The target is the damage-inducible protein CinA from Alphaproteobacteria; the chain used may be a single domain of it. Target sequence: MKAEELLLLARAHGFHLATAESCTGGMVGASITKIPGSSDVYLGGFVTYSNKAKETLLSVPSSCLEMHGAVSQQTALAMAAGCSASFDDCLAVSITGVAGPGGGTAAKPVGLVYIATAMGMTHEVKRFLFSGGRDEVRQQACEQALASLGRHILAHL

The binder is a minibinder of 67 residues. Starting design: NLFEKTARKKLETEDVHIEAIGTLDEDGKINFSAELDKKSEDAEELSDEEIIELNKELDEYFKEKLQ

Backbone model:
Amino acid sequence: MKAEELLLLARAHGFHLATAESCTGGMVGASITKIPGSSDVYLGGFVTYSNKAKETLLSVPSSCLEMHGAVSQQTALAMAAGCSASFDDCLAVSITGVAGPGGGTAAKPVGLVYIATAMGMTHEVKRFLFSGGRDEVRQQACEQALASLGRHILAHL
Amino acid sequence: NLFEKTARKKLETEDVHIEAIGTLDEDGKINFSAELDKKSEDAEELSDEEIIELNKELDEYFKEKLQ
Repeated sequence: MKAEELLLLARAHGFHLATAESCTGGMVGASITKIPGSSDVYLGGFVTYSNKAKETLLSVPSSCLEMHGAVSQQTALAMAAGCSASFDDCLAVSITGVAGPGGGTAAKPVGLVYIATAMGMTHEVKRFLFSGGRDEVRQQACEQALASLGRHILAHL
Repeated sequence: NLFEKTARKKLETEDVHIEAIGTLDEDGKINFSAELDKKSEDAEELSDEEIIELNKELDEYFKEKLQ
């Protein structure tokens, strides 16, 4: 789903959007705000590139990061929940993963990305493996984050 | 878009469903994305070795399928 389509869908059904980004570095928010008039549905976002930023800005529990790492289903859900709560339970998307070329581990290889959405008690998390180099992984993660927001809206009409 | 070519591949292991989508863009570049879904809450995720092998398998598949 492209950003224009997402904004039309959110506007039509009264959703407000926020983003919590790590490996995408603000690209999701940038792709949304590139569209004129996006401010009527897009509230803002966080770029929580460090574990400390995830803890401080999104209230991700330190125990979650210690037990599961930054690239995990649990951390993605906590990031999305913290983002949603920061904007009065808006629909939030979170993205955490390994874009490469380094930074992969045995358990968390390059191209592994978790994307979660949350609004109040409703939530979803998906695990993805993306091909390509750093730029391609980041771009595919951005596109999938927009699709995940659209999927959450369509599931909760 | 009429200029973008896509293909799909479904795979599974004992514990994981895999849905992959490959794309060929106008510049001849092939990329894929794979969604990895555990079959149950108690199922094991793919190991690192399995993810590396999956990446190679999908890369080969989509290069053949889309070219």

The site on the target was an exposed strand with its surroundings. The strand ran from Lys126 to Phe130, followed by Ser131 and Gly132. On one side lay a loop, Ala107 to Val110, leading into a second strand with Gly111, Leu112 and Tyr114. On the other lay helical residues, including Glu136, Gln140 and Gln144. The surface was mixed: positive charge at Lys126 and Arg127, negative charge at Glu136, and hydrophobic patches around Pro109, Phe128 and Leu129.

The starting binder used two elements. Its third strand, residues 29 to 36, lay alongside the target strand, with backbone hydrogen bonds from binder Phe32, Ala34 and Leu36 to target Ser131, Leu129 and Arg127. Its first helix placed Asp48, Ile51, Leu54 and Asn55 over target Ala107, Pro109 and Leu129. Salt bridges joined binder Lys29 to target Glu136, Glu35 to Lys126, and Glu45 to Arg127.

Every structure, contact and binding outcome described here came from a prediction model, not from an experiment, and whether any of these designs binds is unknown.

## Round 1

The round combined p.Ala34Gly + p.Glu45Gly. Predicted affinity was much lower than for the starting design, which stayed the current lead. Ala34 sat mid-strand, its backbone hydrogen-bonded to that of target Leu129, and Glu45 sat in a loop, paired with target Arg127. The model gave neither glycine a reliable placement. Glycine has no side chain to carry a charge, so losing the attraction to Arg127 probably contributed, though the two substitutions were not separated.

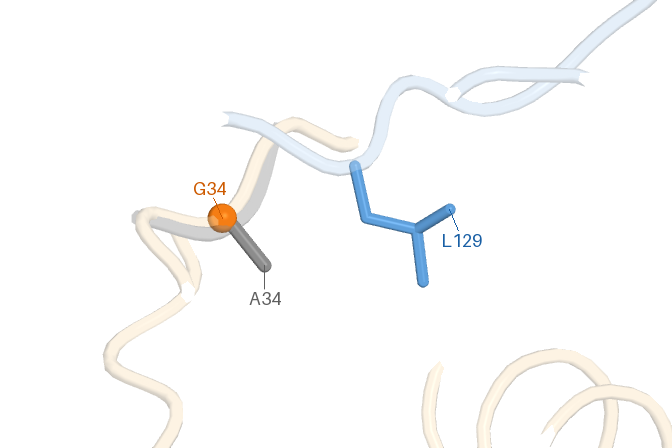
Close-up of p.Ala34Gly beside target Leu129, with the old side chain in gray, the new one in orange and the target residue in blue. Dashes in these pictures mark polar contacts in a single prediction; only those that persist from model to model count as bonds in the text.

## Round 2

Two neighbors on the binder strand changed together, p.Glu35Ala + p.Leu36Arg. The pair was strongly disfavored by the calculation, and the lead was kept. Glu35 had formed a salt bridge with target Lys126 and touched Phe128; Leu36 had rested against target Arg127 while its backbone bonded to that residue's backbone. Neither replacement was placed with confidence. A likely reason is charge: the pair removed a negative group near Lys126 and put a positive one next to Arg127.

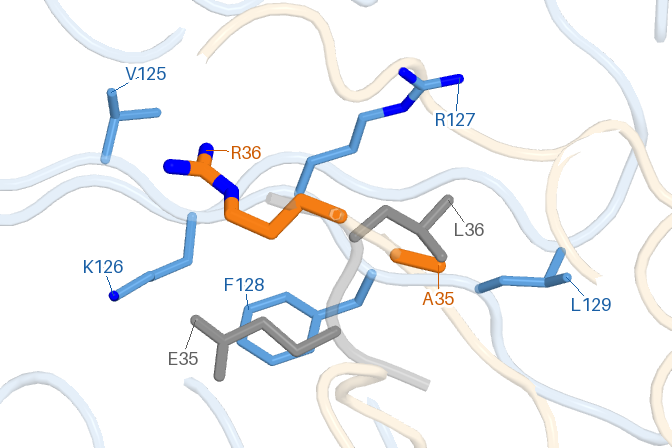
Close-up of p.Glu35Ala + p.Leu36Arg, laid onto the earlier design's pose, with target Val125, Lys126, Arg127, Phe128 and Leu129.

## Round 3

This round tested p.Ser33Trp + p.Asn55Ile, one substitution on the strand and one on the helix. It ranked lower than the current lead, which was retained. Ser33 had been a small contact against target Phe130, and Asn55 had touched target Leu129. Both new side chains are larger and more hydrophobic, but the model could not settle either one against the target. The bulk of tryptophan may have been hard to fit, but the contacts do not show which substitution did the harm.

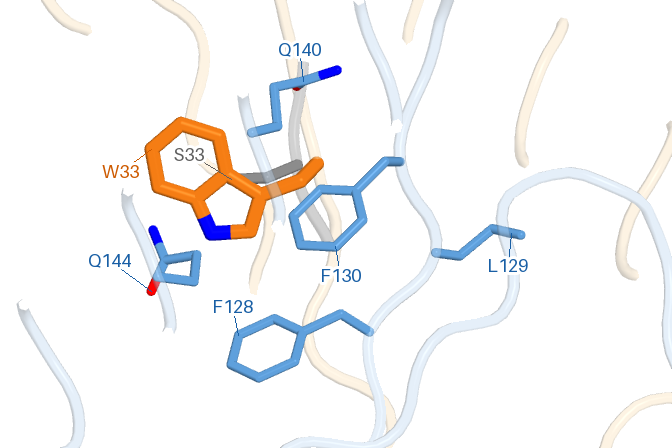
Close-up of p.Ser33Trp with target Phe128, Leu129, Phe130, Gln140 and Gln144.

## Round 4

A single substitution, p.Phe32Ile, was made on the binder strand. It was predicted to bind worse, and the lead did not change. Phe32 had lain against target Ser131 and made backbone hydrogen bonds to the same residue. Isoleucine is also hydrophobic, but it is smaller and has no aromatic ring, and its position was not predicted reliably. The lost ring surface is the plausible cause, since this was the only change.

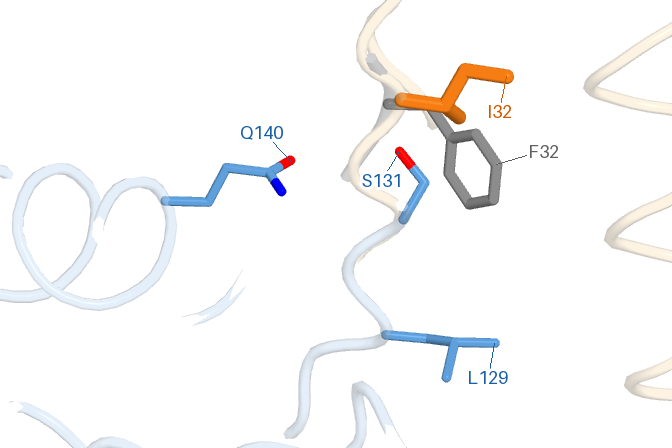
Close-up of p.Phe32Ile with target Leu129, Ser131 and Gln140.

## Round 5

Here p.Leu36Gln was tried alone. Predicted binding was much weaker, so the current lead stayed in place. Leu36 had combined a backbone hydrogen bond to target Arg127 with side-chain contact against the same residue. Glutamine is similar in size but polar, and no dependable pose was found for it. The result suggests that the hydrophobic character of Leu36 mattered here, even beside a charged residue.

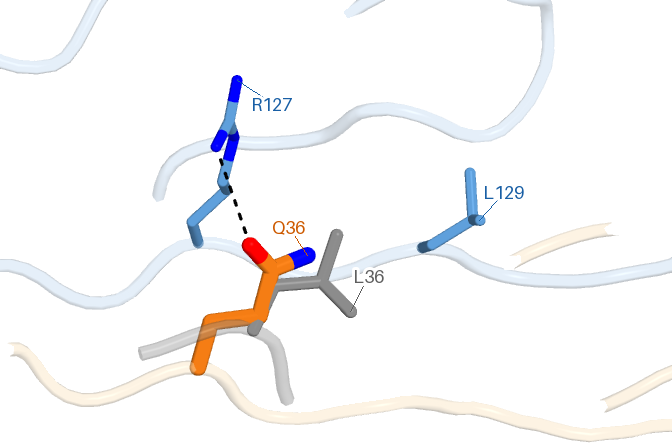
Close-up of p.Leu36Gln with target Arg127 and Leu129.

## Round 6

The round joined p.Lys29Glu + p.Ala34Leu. The calculation strongly disfavored it, and the lead was unchanged. Lys29, at the start of the binder strand, had formed a salt bridge with target Glu136. Ala34 was the small mid-strand residue bonded through its backbone to target Leu129. Neither new residue had a trustworthy placement. Glutamate opposite Glu136 would turn attraction into repulsion, a probable contributor; the share due to the larger leucine is unknown.

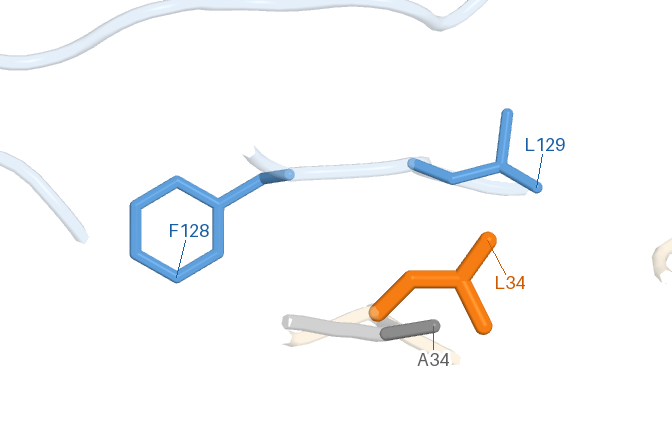
Close-up of p.Ala34Leu, laid onto the earlier design's pose, with target Phe128 and Leu129.

## Round 7

The substitutions were p.His17Asn + p.Asn31Ile. Predicted affinity was higher, and this design became the current lead. Residue 17, on the binder's second strand, had no steady contact with the target before or after. At position 31, asparagine had hydrogen-bonded to target Ser131; isoleucine instead rested against target Glu136 and Gln140. A hydrophobic side chain can gain from covering the carbon-rich parts of such residues, which may explain the gain, but the effect of p.His17Asn was not isolated.

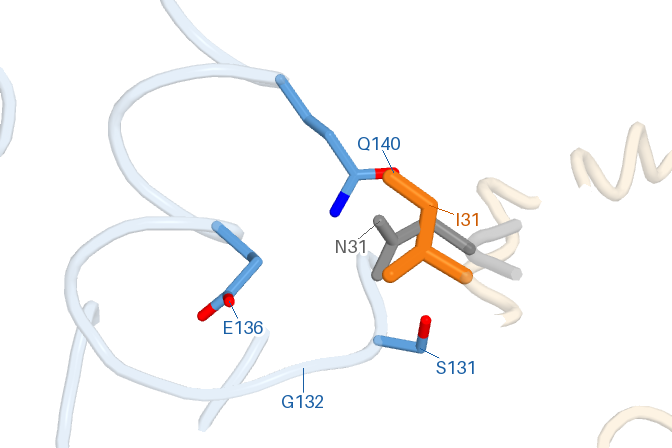
Close-up of p.Asn31Ile with target Ser131, Gly132, Glu136 and Gln140.

## Round 8

Strand and helix changed together in p.Ser33Asn + p.Ile51Gln. The design ranked much lower, and the lead from Round 7 was kept. Ser33 had touched target Phe130, while Ile51 had filled the space against target Pro109 and Leu129. The model was unsure where either replacement would sit. Polar glutamine is a poor match for the hydrophobic pair that Ile51 had covered, a reasonable partial explanation, with the contribution of p.Ser33Asn unresolved.

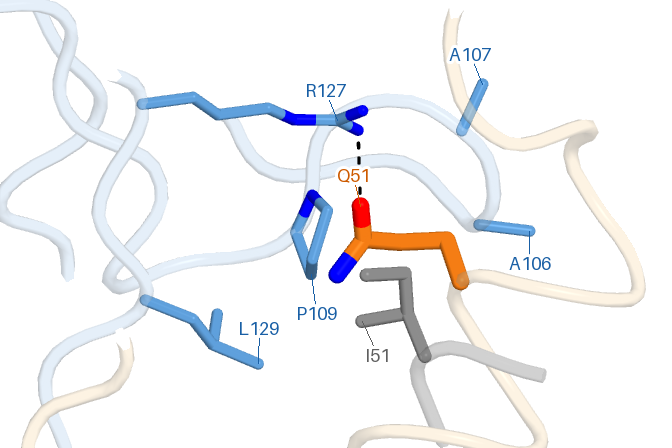
Close-up of p.Ile51Gln with target Ala106, Ala107, Pro109, Arg127 and Leu129.

## Round 9

One helix substitution, p.Asn55Arg, was tested. It was favored by the calculation and became the new lead. In the preceding lead, Asn55 had no steady contact with the target. Arg55 lay against target Leu129, and its side chain hydrogen-bonded to the backbone of target Val110. Binder Phe32 also gained contact with Leu129. Arginine is long and polar at its tip, so it could plausibly reach a backbone that asparagine could not.

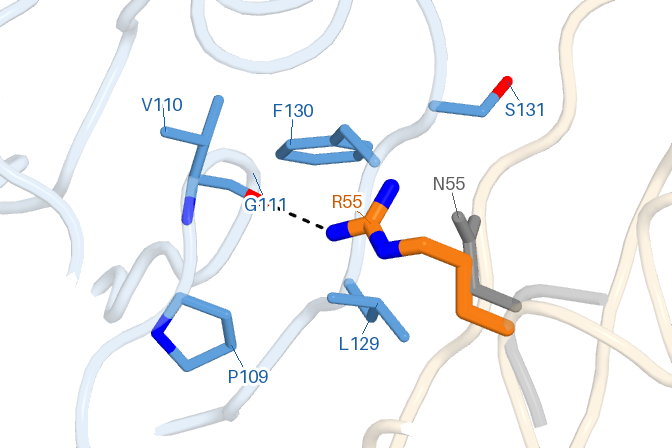
Close-up of p.Asn55Arg with target Pro109, Val110, Gly111, Leu129, Phe130 and Ser131.

## Round 10

Three substitutions came together: p.Phe32Pro + p.Glu35Lys + p.Leu54Ala. Predicted binding was much weaker, and the lead stayed as it was. Phe32 had contacted target Leu129 and Ser131 and bonded to Ser131 through its backbone; Glu35 had paired with target Lys126; Leu54 had only a marginal contact with Leu129. None of the replacements was confidently placed. Proline is ill suited to strand hydrogen bonding, and lysine would face another lysine, so either could have contributed.

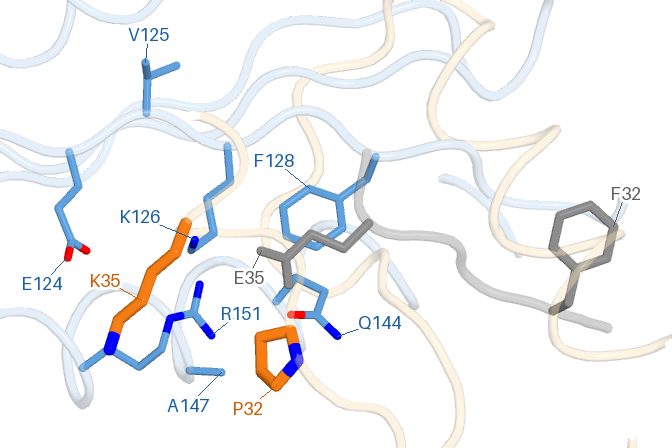
Close-up of p.Phe32Pro + p.Glu35Lys, laid onto the earlier design's pose, with target Glu124, Val125, Lys126, Phe128, Gln144, Ala147 and Arg151.

## Round 11

The pair was p.Glu35Asp + p.Glu45Phe. It ranked far below the current lead, which was retained. Asp35 kept both the salt bridge to target Lys126 and contact with Phe128, but lost the closer side-chain contact with Lys126. Phe45 touched target Gln73 and Arg127, yet the salt bridge of Glu45 to Arg127 was gone. Losing that charge pair is the clearest deficit, although the shorter acid at position 35 may also have cost something.

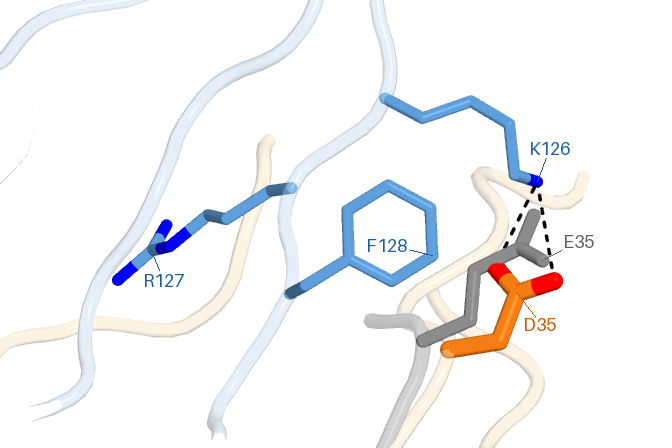
Close-up of p.Glu35Asp with target Lys126, Arg127 and Phe128.

## Round 12

Two strand residues were replaced in p.Ser33Leu + p.Glu35Tyr. The calculation strongly disfavored the combination, and the lead held. Ser33 had met target Phe130, and Glu35 had combined a salt bridge to target Lys126 with contact against Phe128. Neither leucine nor tyrosine was given a firm position. Tyrosine offers an aromatic ring but no negative charge for Lys126, which probably hurt; leucine's part cannot be separated.

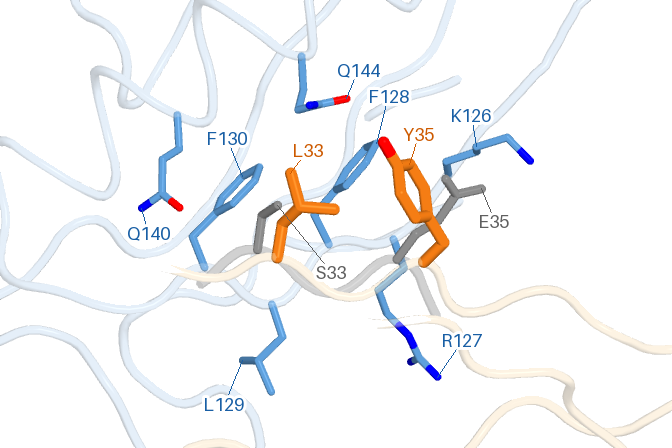
Close-up of p.Ser33Leu + p.Glu35Tyr with target Lys126, Arg127, Phe128, Leu129, Phe130, Gln140 and Gln144.

## Round 13

Position 33 was changed alone, with p.Ser33Met. It was predicted to bind worse than the lead, which was kept. Met33 held the contact with target Phe130 and added one with Gln144. Elsewhere, Lys29 lost its side-chain contact with target Glu136, Phe32 lost its contact with Leu129, and binder Asp25 came near Glu136, a like charge. The local gain was perhaps outweighed by these changes nearby.

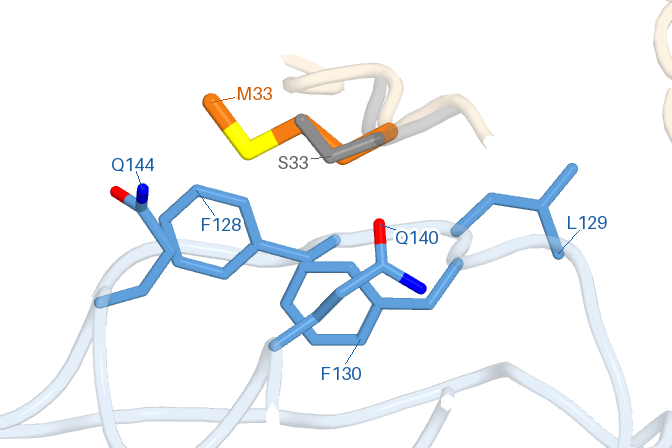
Close-up of p.Ser33Met with target Phe128, Leu129, Phe130, Gln140 and Gln144.

## Round 14

The round paired p.Leu36Tyr + p.Arg55Ala. Predicted affinity was much lower, and the lead was unchanged. Leu36 had contributed its backbone bond and side-chain contact at target Arg127, and Arg55 had reached the backbone of target Val110 while covering Leu129. Both replacements lacked a reliable pose. Alanine is too short and nonpolar to replace arginine's hydrogen bond, a likely part of the loss; the effect of tyrosine remains unclear.

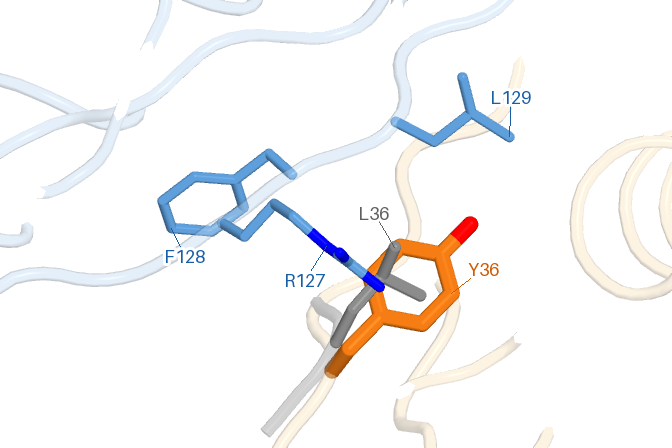
Close-up of p.Leu36Tyr with target Arg127, Phe128 and Leu129.

## Round 15

Two acidic residues were substituted, p.Asp37Tyr + p.Asp48Leu. The pair ranked lower, and the lead remained. In the lead, Asp37 formed a salt bridge with target Lys126, and Asp48 hydrogen-bonded to the backbone of target Ala107 while touching Ala106. Tyr37 had no steady contact. Leu48 still touched Ala106 and reached Pro109, but had no polar group with which to keep the hydrogen bond. The lost polar interactions may explain the result, without showing which mattered more.

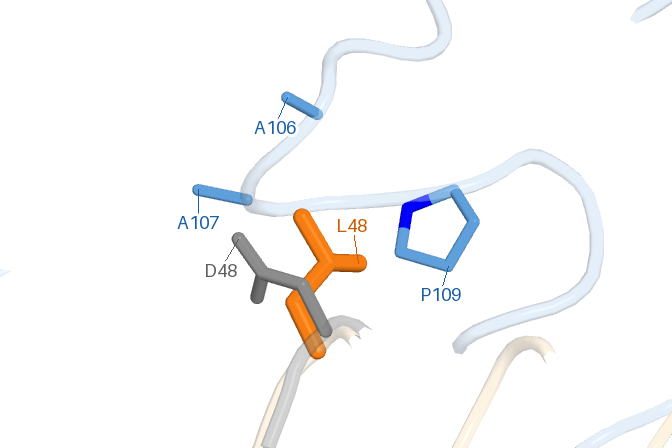
Close-up of p.Asp48Leu with target Ala106, Ala107 and Pro109.

## Round 16

The substitutions were p.Ala34Val + p.Glu35Ala. The design was predicted to bind much worse, and the lead was retained. Val34 kept the backbone bond to target Leu129 and added side-chain contact there. Ala35 still touched target Phe128 but lost the salt bridge to Lys126. Contacts from Ile31 to target Gln140 and from Phe32 to Leu129 also disappeared. The missing charge pair is a plausible cause, though valine's effect was not tested separately.

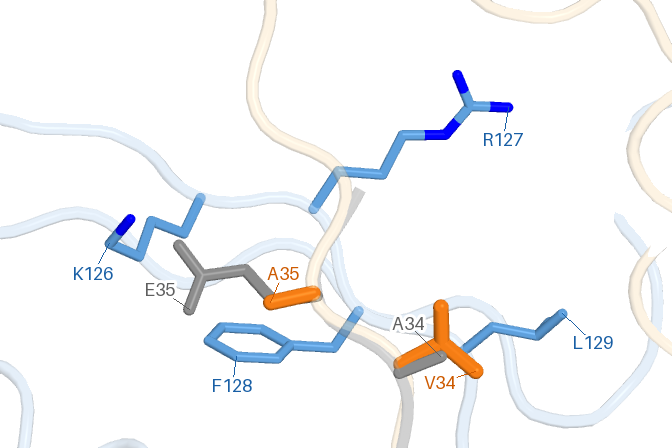
Close-up of p.Ala34Val + p.Glu35Ala with target Lys126, Arg127, Phe128 and Leu129.

## Round 17

This round brought p.Ser33Met back alongside two others: p.Ser33Met + p.Asp37Glu + p.Asp59Ala. Predicted binding was stronger, and the design became the new lead. Met33 touched target Phe128, Phe130 and Gln144. Glu37 lost the salt bridge that Asp37 had made to Lys126, and residue 59 had no steady contact before or after. Leu46 gained a backbone hydrogen bond to Arg127, Asp48 met Pro109, and Ile51 met Leu112. Contacts from Lys29, Ile31 and Phe32 to Glu136, Gln140 and Leu129 were lost. Met33's broader hydrophobic contact may have helped, but the contacts do not explain why this set succeeded when methionine alone had not.

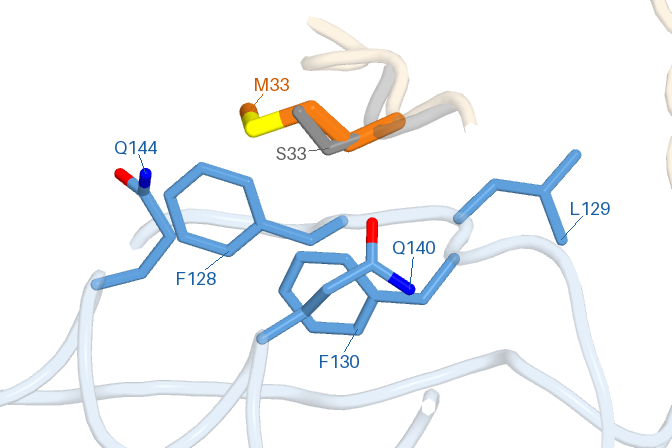
Close-up of p.Ser33Met with target Phe128, Leu129, Phe130, Gln140 and Gln144.

## Round 18

The pair was p.Glu4Ile + p.Ile31Asn, the second restoring the starting residue at position 31. It was favored by the calculation and became the current lead. Residue 4, on the binder's first strand, had no steady target contact in either form. In the preceding lead, Ile31 had only a slight contact with target Ser131; Asn31 hydrogen-bonded to that serine, and Lys29 regained its contact with Glu136. A polar side chain suits a partner such as serine, which may account for some of the gain, but p.Glu4Ile was not tested alone.

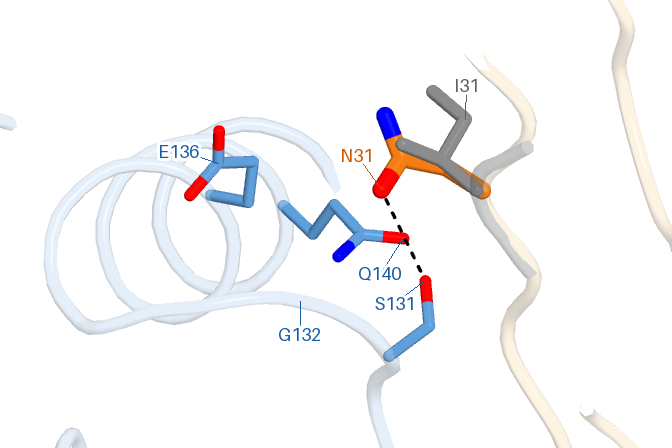
Close-up of p.Ile31Asn with target Ser131, Gly132, Glu136 and Gln140.

## Where the design ended

The design from Round 18 was the overall best, and its predicted affinity was much higher than that of the starting design. It differed from the start by p.Glu4Ile + p.His17Asn + p.Ser33Met + p.Asp37Glu + p.Asn55Arg + p.Asp59Ala. Final design: NLFIKTARKKLETEDVNIEAIGTLDEDGKINFMAELEKKSEDAEELSDEEIIELRKELAEYFKEKLQ

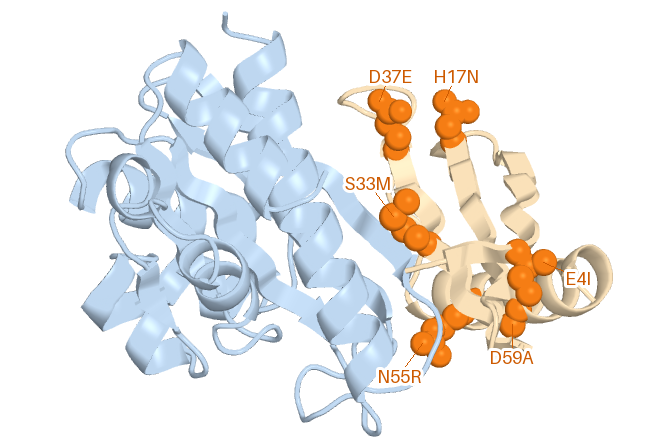
The whole final complex, with the target in pale blue, the binder in pale orange, and the side chains that differ from the start shown as orange spheres.

## What this target wants from a binder

The predictions favor a binder strand along target residues 127 to 131, with a helix over Pro109 and Leu129. On the strand, position 32 favored phenylalanine: isoleucine alone was worse. Position 36 favored leucine, and glutamine alone was much worse. Position 34 is best left as alanine, since glycine, valine and leucine all appeared in poor designs, though never alone.

Charge should match the target. Lysine at 29 faces Glu136, glutamate at 35 faces Lys126, and glutamate at 45 faces Arg127. Every design that altered one of these ranked much lower, always with other substitutions present. Even aspartate at 35, which kept the salt bridge, came in a poor pair.

On the helix, arginine at 55 has the clearest support: it improved the prediction alone, by reaching a target backbone while covering Leu129. Isoleucine at 51 and leucine at 54 suit the hydrophobic surface, and aspartate at 48 is a sensible default, but the evidence for all three comes from combined substitutions.

Two positions depend on context. Methionine at 33 was worse alone and better alongside p.Asp37Glu + p.Asp59Ala. At 31, isoleucine and asparagine each arrived in an improved design, so neither is a firm rule; asparagine, bonded to Ser131, is the one in the final design.

What the predictions advise against is a reversed or missing charge opposite Glu136, Lys126 or Arg127, a polar side chain in place of Leu36, and the loss of the aromatic ring at 32. The substitutions at 4, 17 and 59 touched nothing on the target, and their separate effects remain unknown.